User: Which surface does this nanobody cover on its target, a peptidyl-prolyl cis-trans isomerase?

Target sequence: MENLTSPPPNVIDLSKKYSVTVHTSRGDFVIALVDPSVAPQTVNNFVYLAQNHFYDGLTFHRVVAGFVVQGGDPAGNGTGGPAYKLPDESNPSKWPRGTAGMASSAAGVSGSQFFITLGDAPFLATNGVYNHFGQVTSGMDVIDKIQAGDTMRSLDVSAS

Starting nanobody: QVQLVESGGGLVQAGGSLRLSCAASGFTVSNLVSAWYRQAPGKEREWVAAILPSPDDIKYADSVKGRFTISRDNAKNTVYLQMNSLKPEDTAVYYCYVIYEKPYWGQGTQVTVSA

The predicted pose of the binder on its target:
Amino acid sequence: MENLTSPPPNVIDLSKKYSVTVHTSRGDFVIALVDPSVAPQTVNNFVYLAQNHFYDGLTFHRVVAGFVVQGGDPAGNGTGGPAYKLPDESNPSKWPRGTAGMASSAAGVSGSQFFITLGDAPFLATNGVYNHFGQVTSGMDVIDKIQAGDTMRSLDVSAS
Amino acid sequence: QVQLVESGGGLVQAGGSLRLSCAASGFTVSNLVSAWYRQAPGKEREWVAAILPSPDDIKYADSVKGRFTISRDNAKNTVYLQMNSLKPEDTAVYYCYVIYEKPYWGQGTQVTVSA
Repeated sequence: MENLTSPPPNVIDLSKKYSVTVHTSRGDFVIALVDPSVAPQTVNNFVYLAQNHFYDGLTFHRVVAGFVVQGGDPAGNGTGGPAYKLPDESNPSKWPRGTAGMASSAAGVSGSQFFITLGDAPFLATNGVYNHFGQVTSGMDVIDKIQAGDTMRSLDVSAS
Repeated sequence: QVQLVESGGGLVQAGGSLRLSCAASGFTVSNLVSAWYRQAPGKEREWVAAILPSPDDIKYADSVKGRFTISRDNAKNTVYLQMNSLKPEDTAVYYCYVIYEKPYWGQGTQVTVSA
């Protein structure tokens, strides 16, 4: 599933809360996703890709000490992902440690690449939209150990 | 010893320019998050400009966009902030910020912009 050309069909229920357990080569961490109404296309896309095993076996290809751990690129080098971009949806004023966002460039918000902040990153809140989509609720100690090349074995979605 | 030392602050008239320098020692700034923050009297410290590495992506706070330029000279191990078209509201202590194994701050340099 390396070259998706269009955004996924709707698979989320806006009235539910979503969390994702990411099983990595270093252990597990859990992302509590934002309320779907805050970032509906971003949440739907992440849930869809997780449920359809898009991230299975992909790496964290970029680790910037004290800043972010980034992954979810099928090319494994920052250049890949779905052909589609996500719309700008969520740009909160604060980015505390453990915040999940979608990677972004001049070309737009990535359909698959995402990062977790390792510390406060307030400069993500201005001049760019990284579609904040979640907060890590457990396993920041696992994330702190991730090195470039570590893998995501699977992502388990929970809805309540 | 990890150290960040700012210089280049001072008093300048509105519309003028200053260039701040942040010399790093004890580590190399290449491929690290580098930023400038500022703190006006009675206000919270706020970020002004940042270089996000790998690859470098430069961000500015809206209040300074188009007037300030952040840059990095890896050979001199130095981060710069070129400040043009200065306004009285730019008056603050400016702090260099670099994330190496943890966040490091410089001592700050005063910038005062007179009307």

Expert: It covers the target's Phe67 and Phe123 and nearby residues, including Arg62, Gly66 and Tyr130. Numbering is sequential along each chain, without an antibody scheme. Every effect described rests on a model's assessment of the interface, so structures and outcomes are computed rather than measured.

User: Assume Leu52Phe and Ser54Gly enter the binder's CDR2. Is binding predicted to drop?

Expert: Yes, it is predicted to drop. Leu52 rests against target Phe67 and Phe123, and Ser54 makes a backbone hydrogen bond to target Arg62. The variant has no reliable placement, perhaps through crowding or a looser loop.

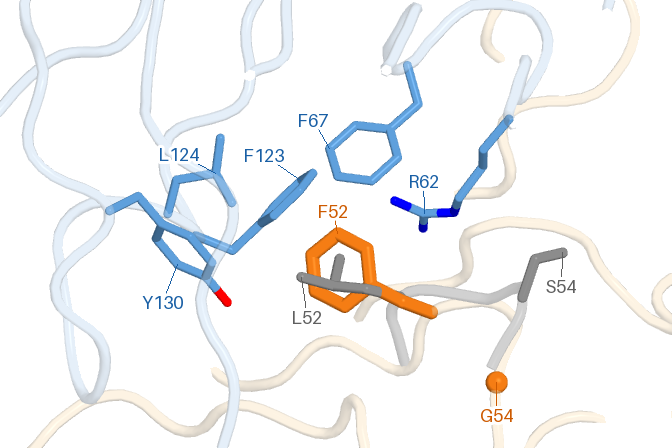
Leu52Phe and Ser54Gly overlaid on the parent's pose near target Arg62, Phe67 and Phe123, with old side chains gray, new ones orange and target residues blue. In every panel, a dashed line is a polar contact in that particular model; some don't hold up in repeat predictions, and the text doesn't count them.

User: How does Ile99Gly in CDR3 look for binding?

Expert: Poor; predicted binding deteriorates. Ile99 lies against target Gly66, whose lack of a side chain allows close approach. Removing the isoleucine probably sacrifices that fit, and the pose becomes uncertain.

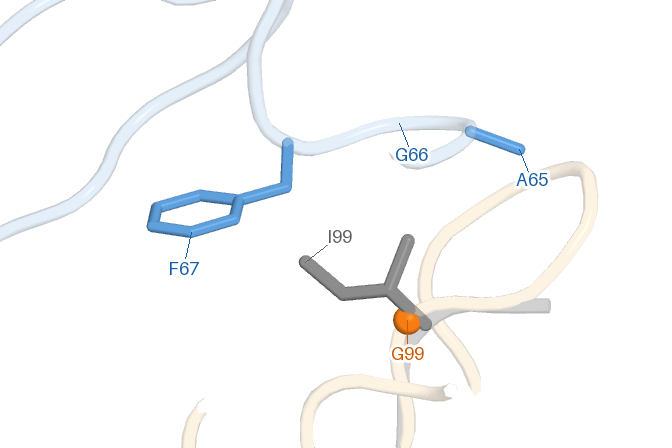
Ile99Gly overlaid on the parent's pose near target Ala65, Gly66 and Phe67.

User: Do Val33Pro in CDR1 and Ile99Val strengthen the binder's hold?

Expert: No, modelled binding weakens, with no dependable pose. Val33 touches target Phe67 and Phe123. Proline could distort the backbone there, or the shorter valine at 99 could fall short of target Gly66.

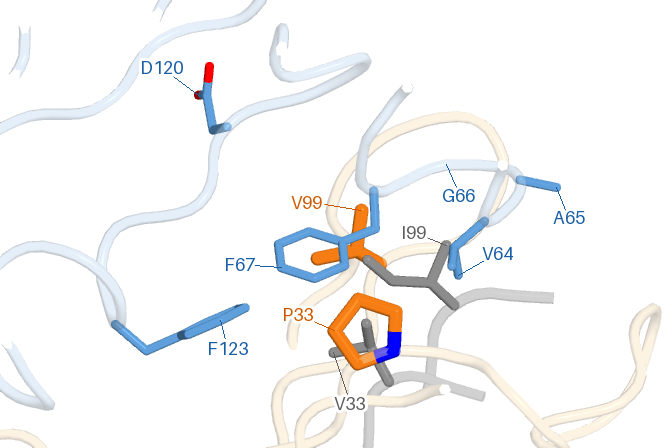
Val33Pro and Ile99Val near target Gly66, Phe67 and Phe123.

User: Suppose Tyr97Leu is introduced in CDR3. Is binding predicted to fall?

Expert: Yes, it is expected to fall. Tyr97 only grazes target Asp120, yet the variant cannot be placed confidently. So faint a contact hardly explains this; the ring may support the binder's own structure.

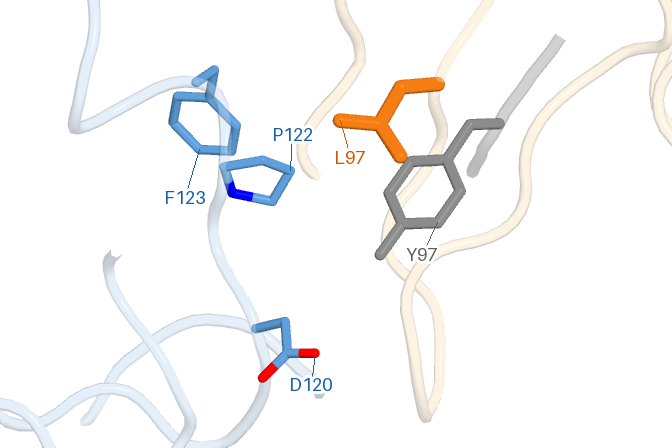
Tyr97Leu near target Asp120, Pro122 and Phe123.

User: How do Asp57Pro in CDR2 and Tyr100Asp in CDR3 look?

Expert: Promising: predicted binding improves, and both enter the parent sequence. Asp57's hydrogen bond to target Tyr130 and Tyr100's faint touch on target Ala65 disappear. Neither replacement makes steady contact, but binder Glu101 now meets Ala65. Proline may stiffen CDR2 helpfully, though this step cannot separate the two substitutions.

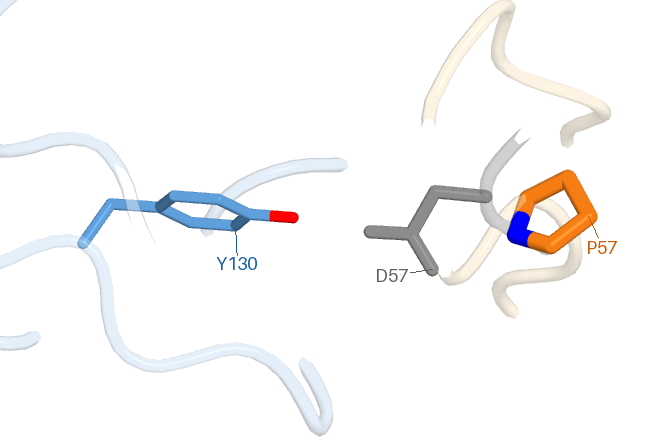
Asp57Pro near target Tyr130.

User: Do Tyr97Gln and Ile99Thr tighten the hold?

Expert: No, computed binding gets weaker and the pose is unresolved. Tyr97 brushes target Asp120 and Phe123, while Ile99 covers target Gly66. Both replacements are smaller and more polar, and plausibly pack less well.

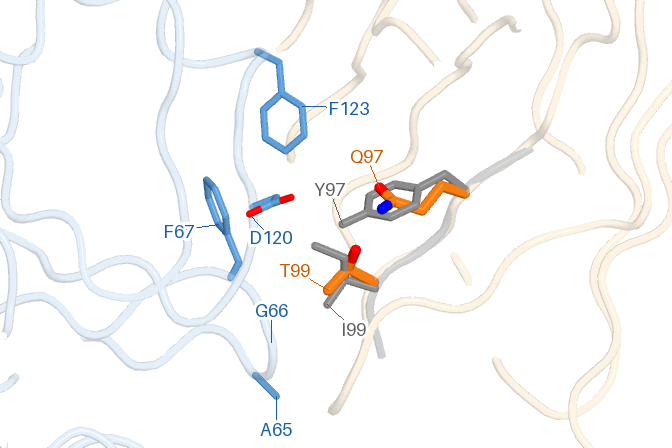
Tyr97Gln and Ile99Thr overlaid on the parent's pose near target Gly66, Asp120 and Phe123.

User: Assume Ser54Met is introduced. Is binding predicted to drop?

Expert: No, it is predicted to rise, so Met54 is kept. Where serine by now only skims target Arg62, methionine makes a backbone hydrogen bond. Binder Asp56 gains a salt bridge to Arg62 and a hydrogen bond to target Tyr130, while Glu101 leaves target Ala65. These gains involve no methionine side-chain contact, suggesting that the loop settles differently.

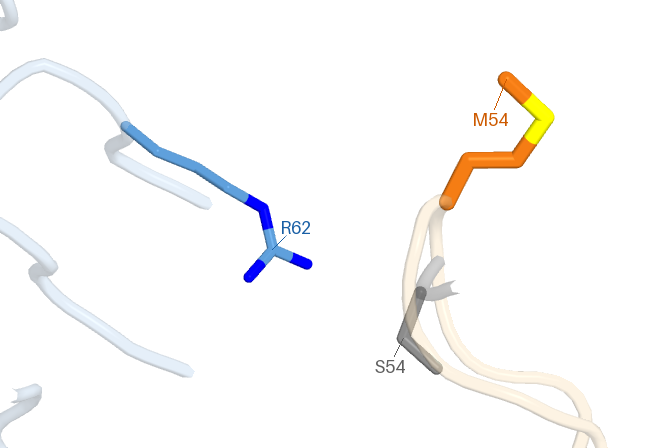
Ser54Met near target Arg62.

User: How do Pro53Ile and Asp56Thr in CDR2 look?

Expert: Very poor; predicted binding deteriorates sharply, without a trustworthy pose. Pro53 nestles against target Val64 and Phe67, and its backbone hydrogen-bonds to target Arg62. Isoleucine lacks proline's backbone constraint and threonine lacks the charge for Asp56's salt bridge, so either could be responsible.

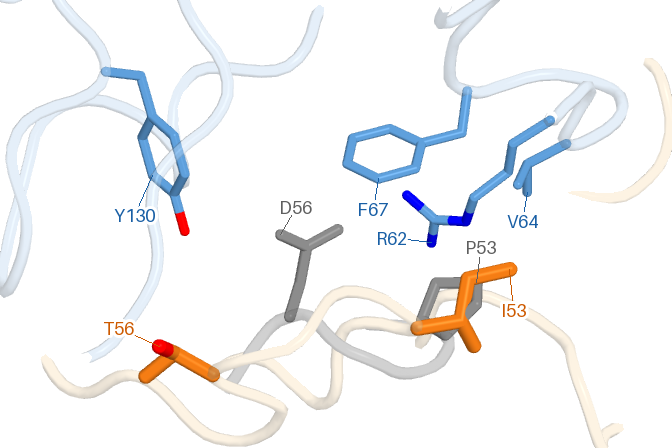
Pro53Ile and Asp56Thr near target Arg62, Val64, Phe67 and Tyr130.

User: Do Leu52Tyr and Asp56His strengthen binding?

Expert: No, modelled binding is far weaker, and the placement is unclear. Tyrosine may fit badly where Leu52 meets target Phe67 and Phe123, and histidine removes the negative charge facing target Arg62.

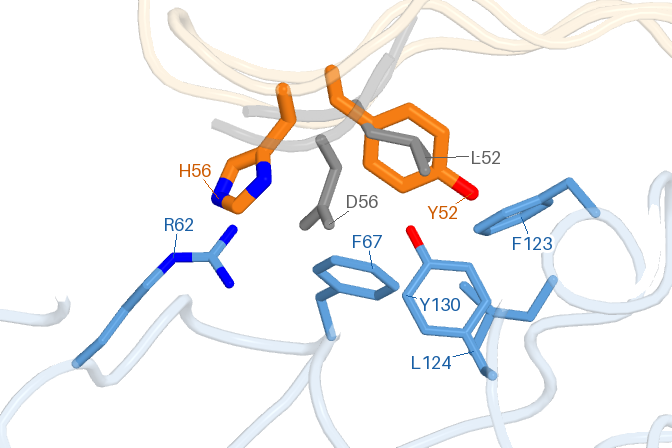
Leu52Tyr and Asp56His overlaid on the parent's pose near target Arg62, Phe67, Phe123 and Tyr130.

User: With Ala50Tyr and Pro53Tyr in CDR2, is binding predicted to fall?

Expert: Yes, it is predicted to fall steeply, and no convincing pose emerges. Ala50 sits against target Phe123, and Pro53 against target Val64 and Phe67. Large rings may not fit where these compact residues do.

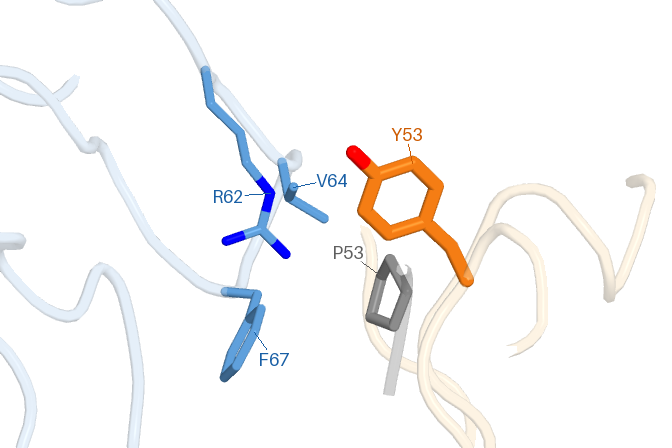
Pro53Tyr overlaid on the parent's pose near target Arg62, Val64 and Phe67.

User: How does Val29Ile in CDR1 look?

Expert: Favorable: predicted binding improves, and Ile29 joins the parent sequence. Neither residue steadily touches the target, so the effect seems indirect. Binder Met54 now lies against target Phe67 and Tyr130, and binder Lys59 against target Asn127. Meanwhile, Met54's bond to target Arg62 and both of Asp56's polar links vanish, suggesting that packing can compensate for them.

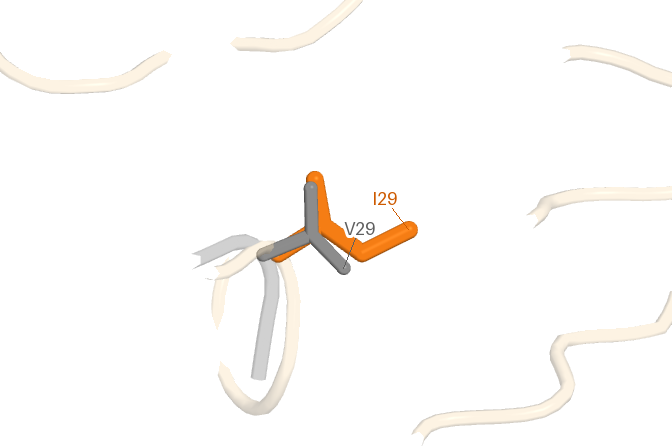
Val29Ile, with no target residue close enough to be drawn.

User: Do Leu52Val and Pro53Val strengthen the hold?

Expert: No, computed binding is much weaker. Val52 still touches target Phe67 and Phe123, and Val53 retains proline's contacts with target Arg62, Val64 and Phe67. The contacts leave the loss unexplained, though valine's branching close to the backbone might disfavor this loop shape.

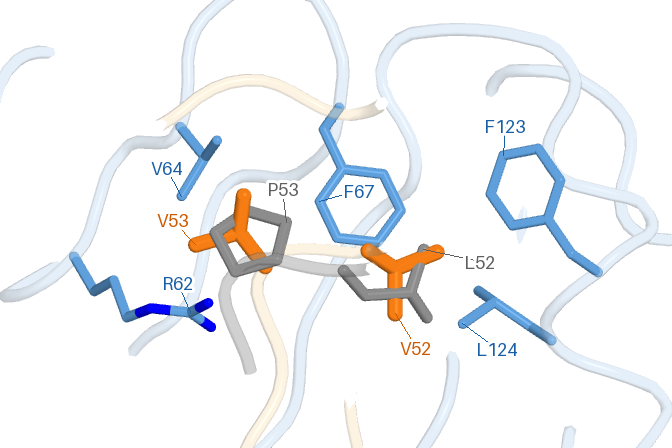
Leu52Val and Pro53Val near target Arg62, Val64, Phe67 and Phe123.

User: Assume Met54Ile and Pro55Phe enter CDR2. Is binding predicted to drop?

Expert: Yes, a drop is predicted. Ile54 keeps methionine's contact with target Phe67 but misses target Tyr130, and binder Lys59 loses its hydrogen bond to that tyrosine. Phe55 keeps proline's contact with target Ser105 and adds target Ala106, which apparently does not make up the difference.

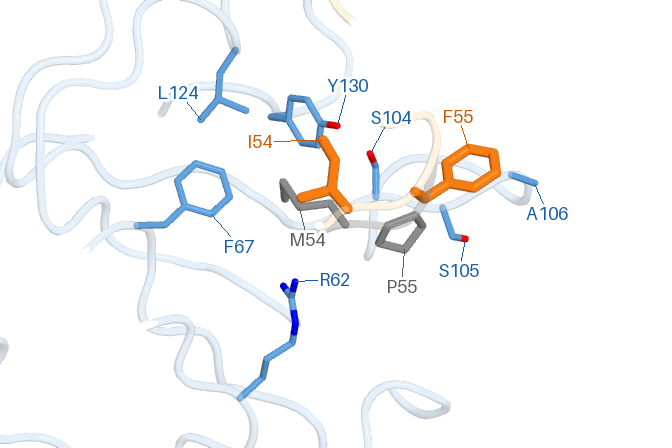
Met54Ile and Pro55Phe near target Phe67, Ser105, Ala106 and Tyr130.

User: How do Ser34Asn in CDR1 and Glu101Gly in CDR3 look?

Expert: Promising: predicted binding improves, and both are carried forward. Position 34 has no steady target contact before or after. Glu101, again resting on target Ala65 in the parent, gives way to a glycine that hydrogen-bonds with Ala65 backbone to backbone. Glycine's flexibility may permit this, but Asn34 could also contribute.

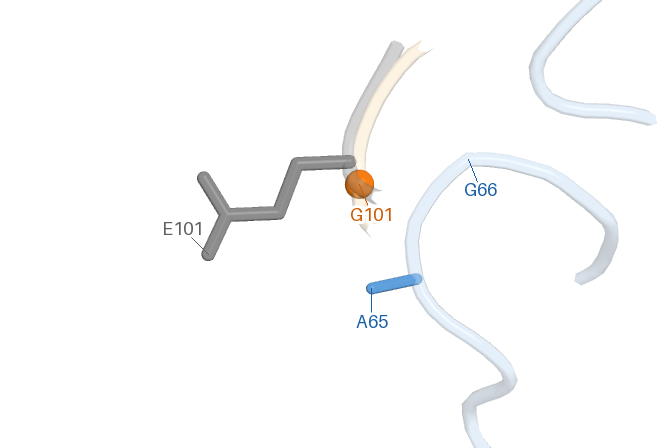
Glu101Gly near target Ala65 and Gly66.

User: Does Asp100Tyr strengthen binding?

Expert: Yes, modelled binding strengthens, so the original tyrosine returns to the parent sequence. Neither residue makes steady target contact, but binder Ile99 gains packing against target Phe67 as Gly101 loses its bond to target Ala65, suggesting a shift in CDR3. This hints that Asp57Pro drove the earlier paired gain, although the surrounding sequence has since changed.

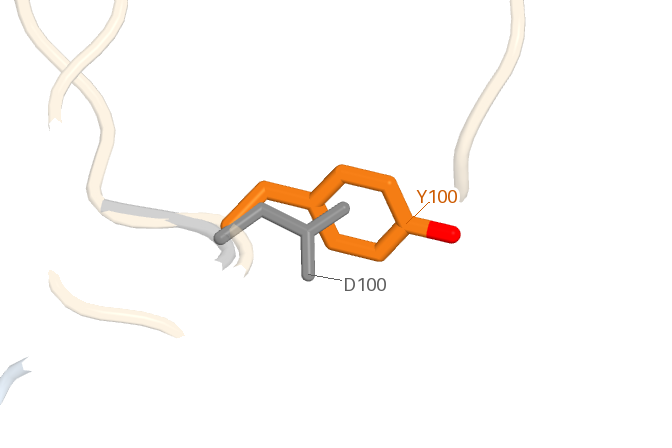
Asp100Tyr, with no target residue close enough to be drawn.

User: Suppose Pro53Phe is introduced. Is binding predicted to fall?

Expert: Yes, a large fall is predicted, with no reliable pose. Pro53 touches target Phe67 and hydrogen-bonds through its backbone to target Arg62. This substitution isolates position 53, and since isoleucine, tyrosine and valine also appear there in poorer variants, proline's constrained shape probably matters more than bulk alone.

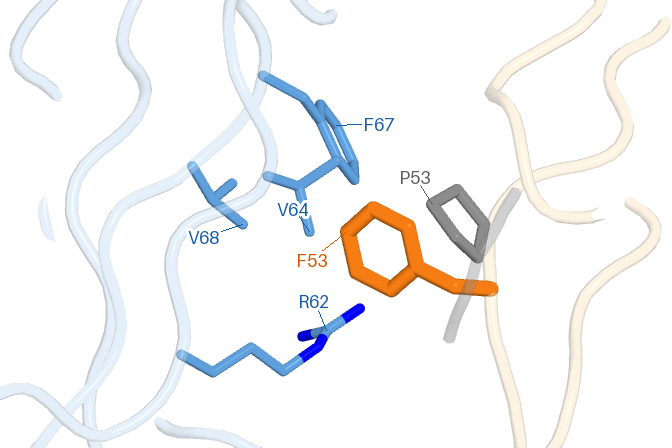
Pro53Phe overlaid on the parent's pose near target Arg62, Val64 and Phe67.

User: Which design comes out best overall?

Expert: The one carrying Val29Ile, Ser34Asn, Ser54Met, Asp57Pro and Glu101Gly. It is predicted to bind far better than the start, with a confidently modelled interface.

Its sequence: QVQLVESGGGLVQAGGSLRLSCAASGFTISNLVNAWYRQAPGKEREWVAAILPMPDPIKYADSVKGRFTISRDNAKNTVYLQMNSLKPEDTAVYYCYVIYGKPYWGQGTQVTVSA

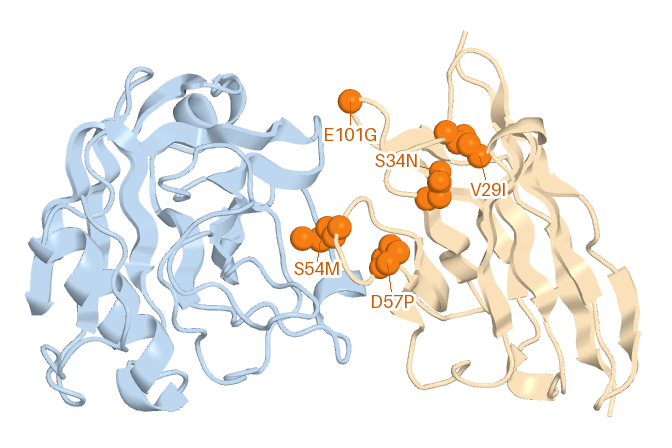
The final complex, with the target pale blue, the binder pale orange and side chains that differ from the start as orange spheres.

User: What does this target want from a binder?

Expert: The predictions favor close, nonpolar packing around its exposed phenylalanines. Binder Val33, Ala50, Leu52 and framework Trp47 cover target Phe123, while Val33, Pro53, Met54 and Ile99 cover target Phe67.

In the binder, they favor proline at 53, whose backbone bonds to target Arg62, and isoleucine at 99, over target Gly66. Long, flexible methionine suits 54, reaching target Phe115 and Tyr130, with Lys59 hydrogen-bonding to that tyrosine. Tyrosine is preferred at 97 and 100 and isoleucine at 29, despite little or no direct contact.

The predictions argue against replacing Pro53 or Tyr97 and against shrinking Ile99. Aromatic rings at 50, 52 or 55 and valine at 52 also look unfavorable, though these appear only alongside other substitutions.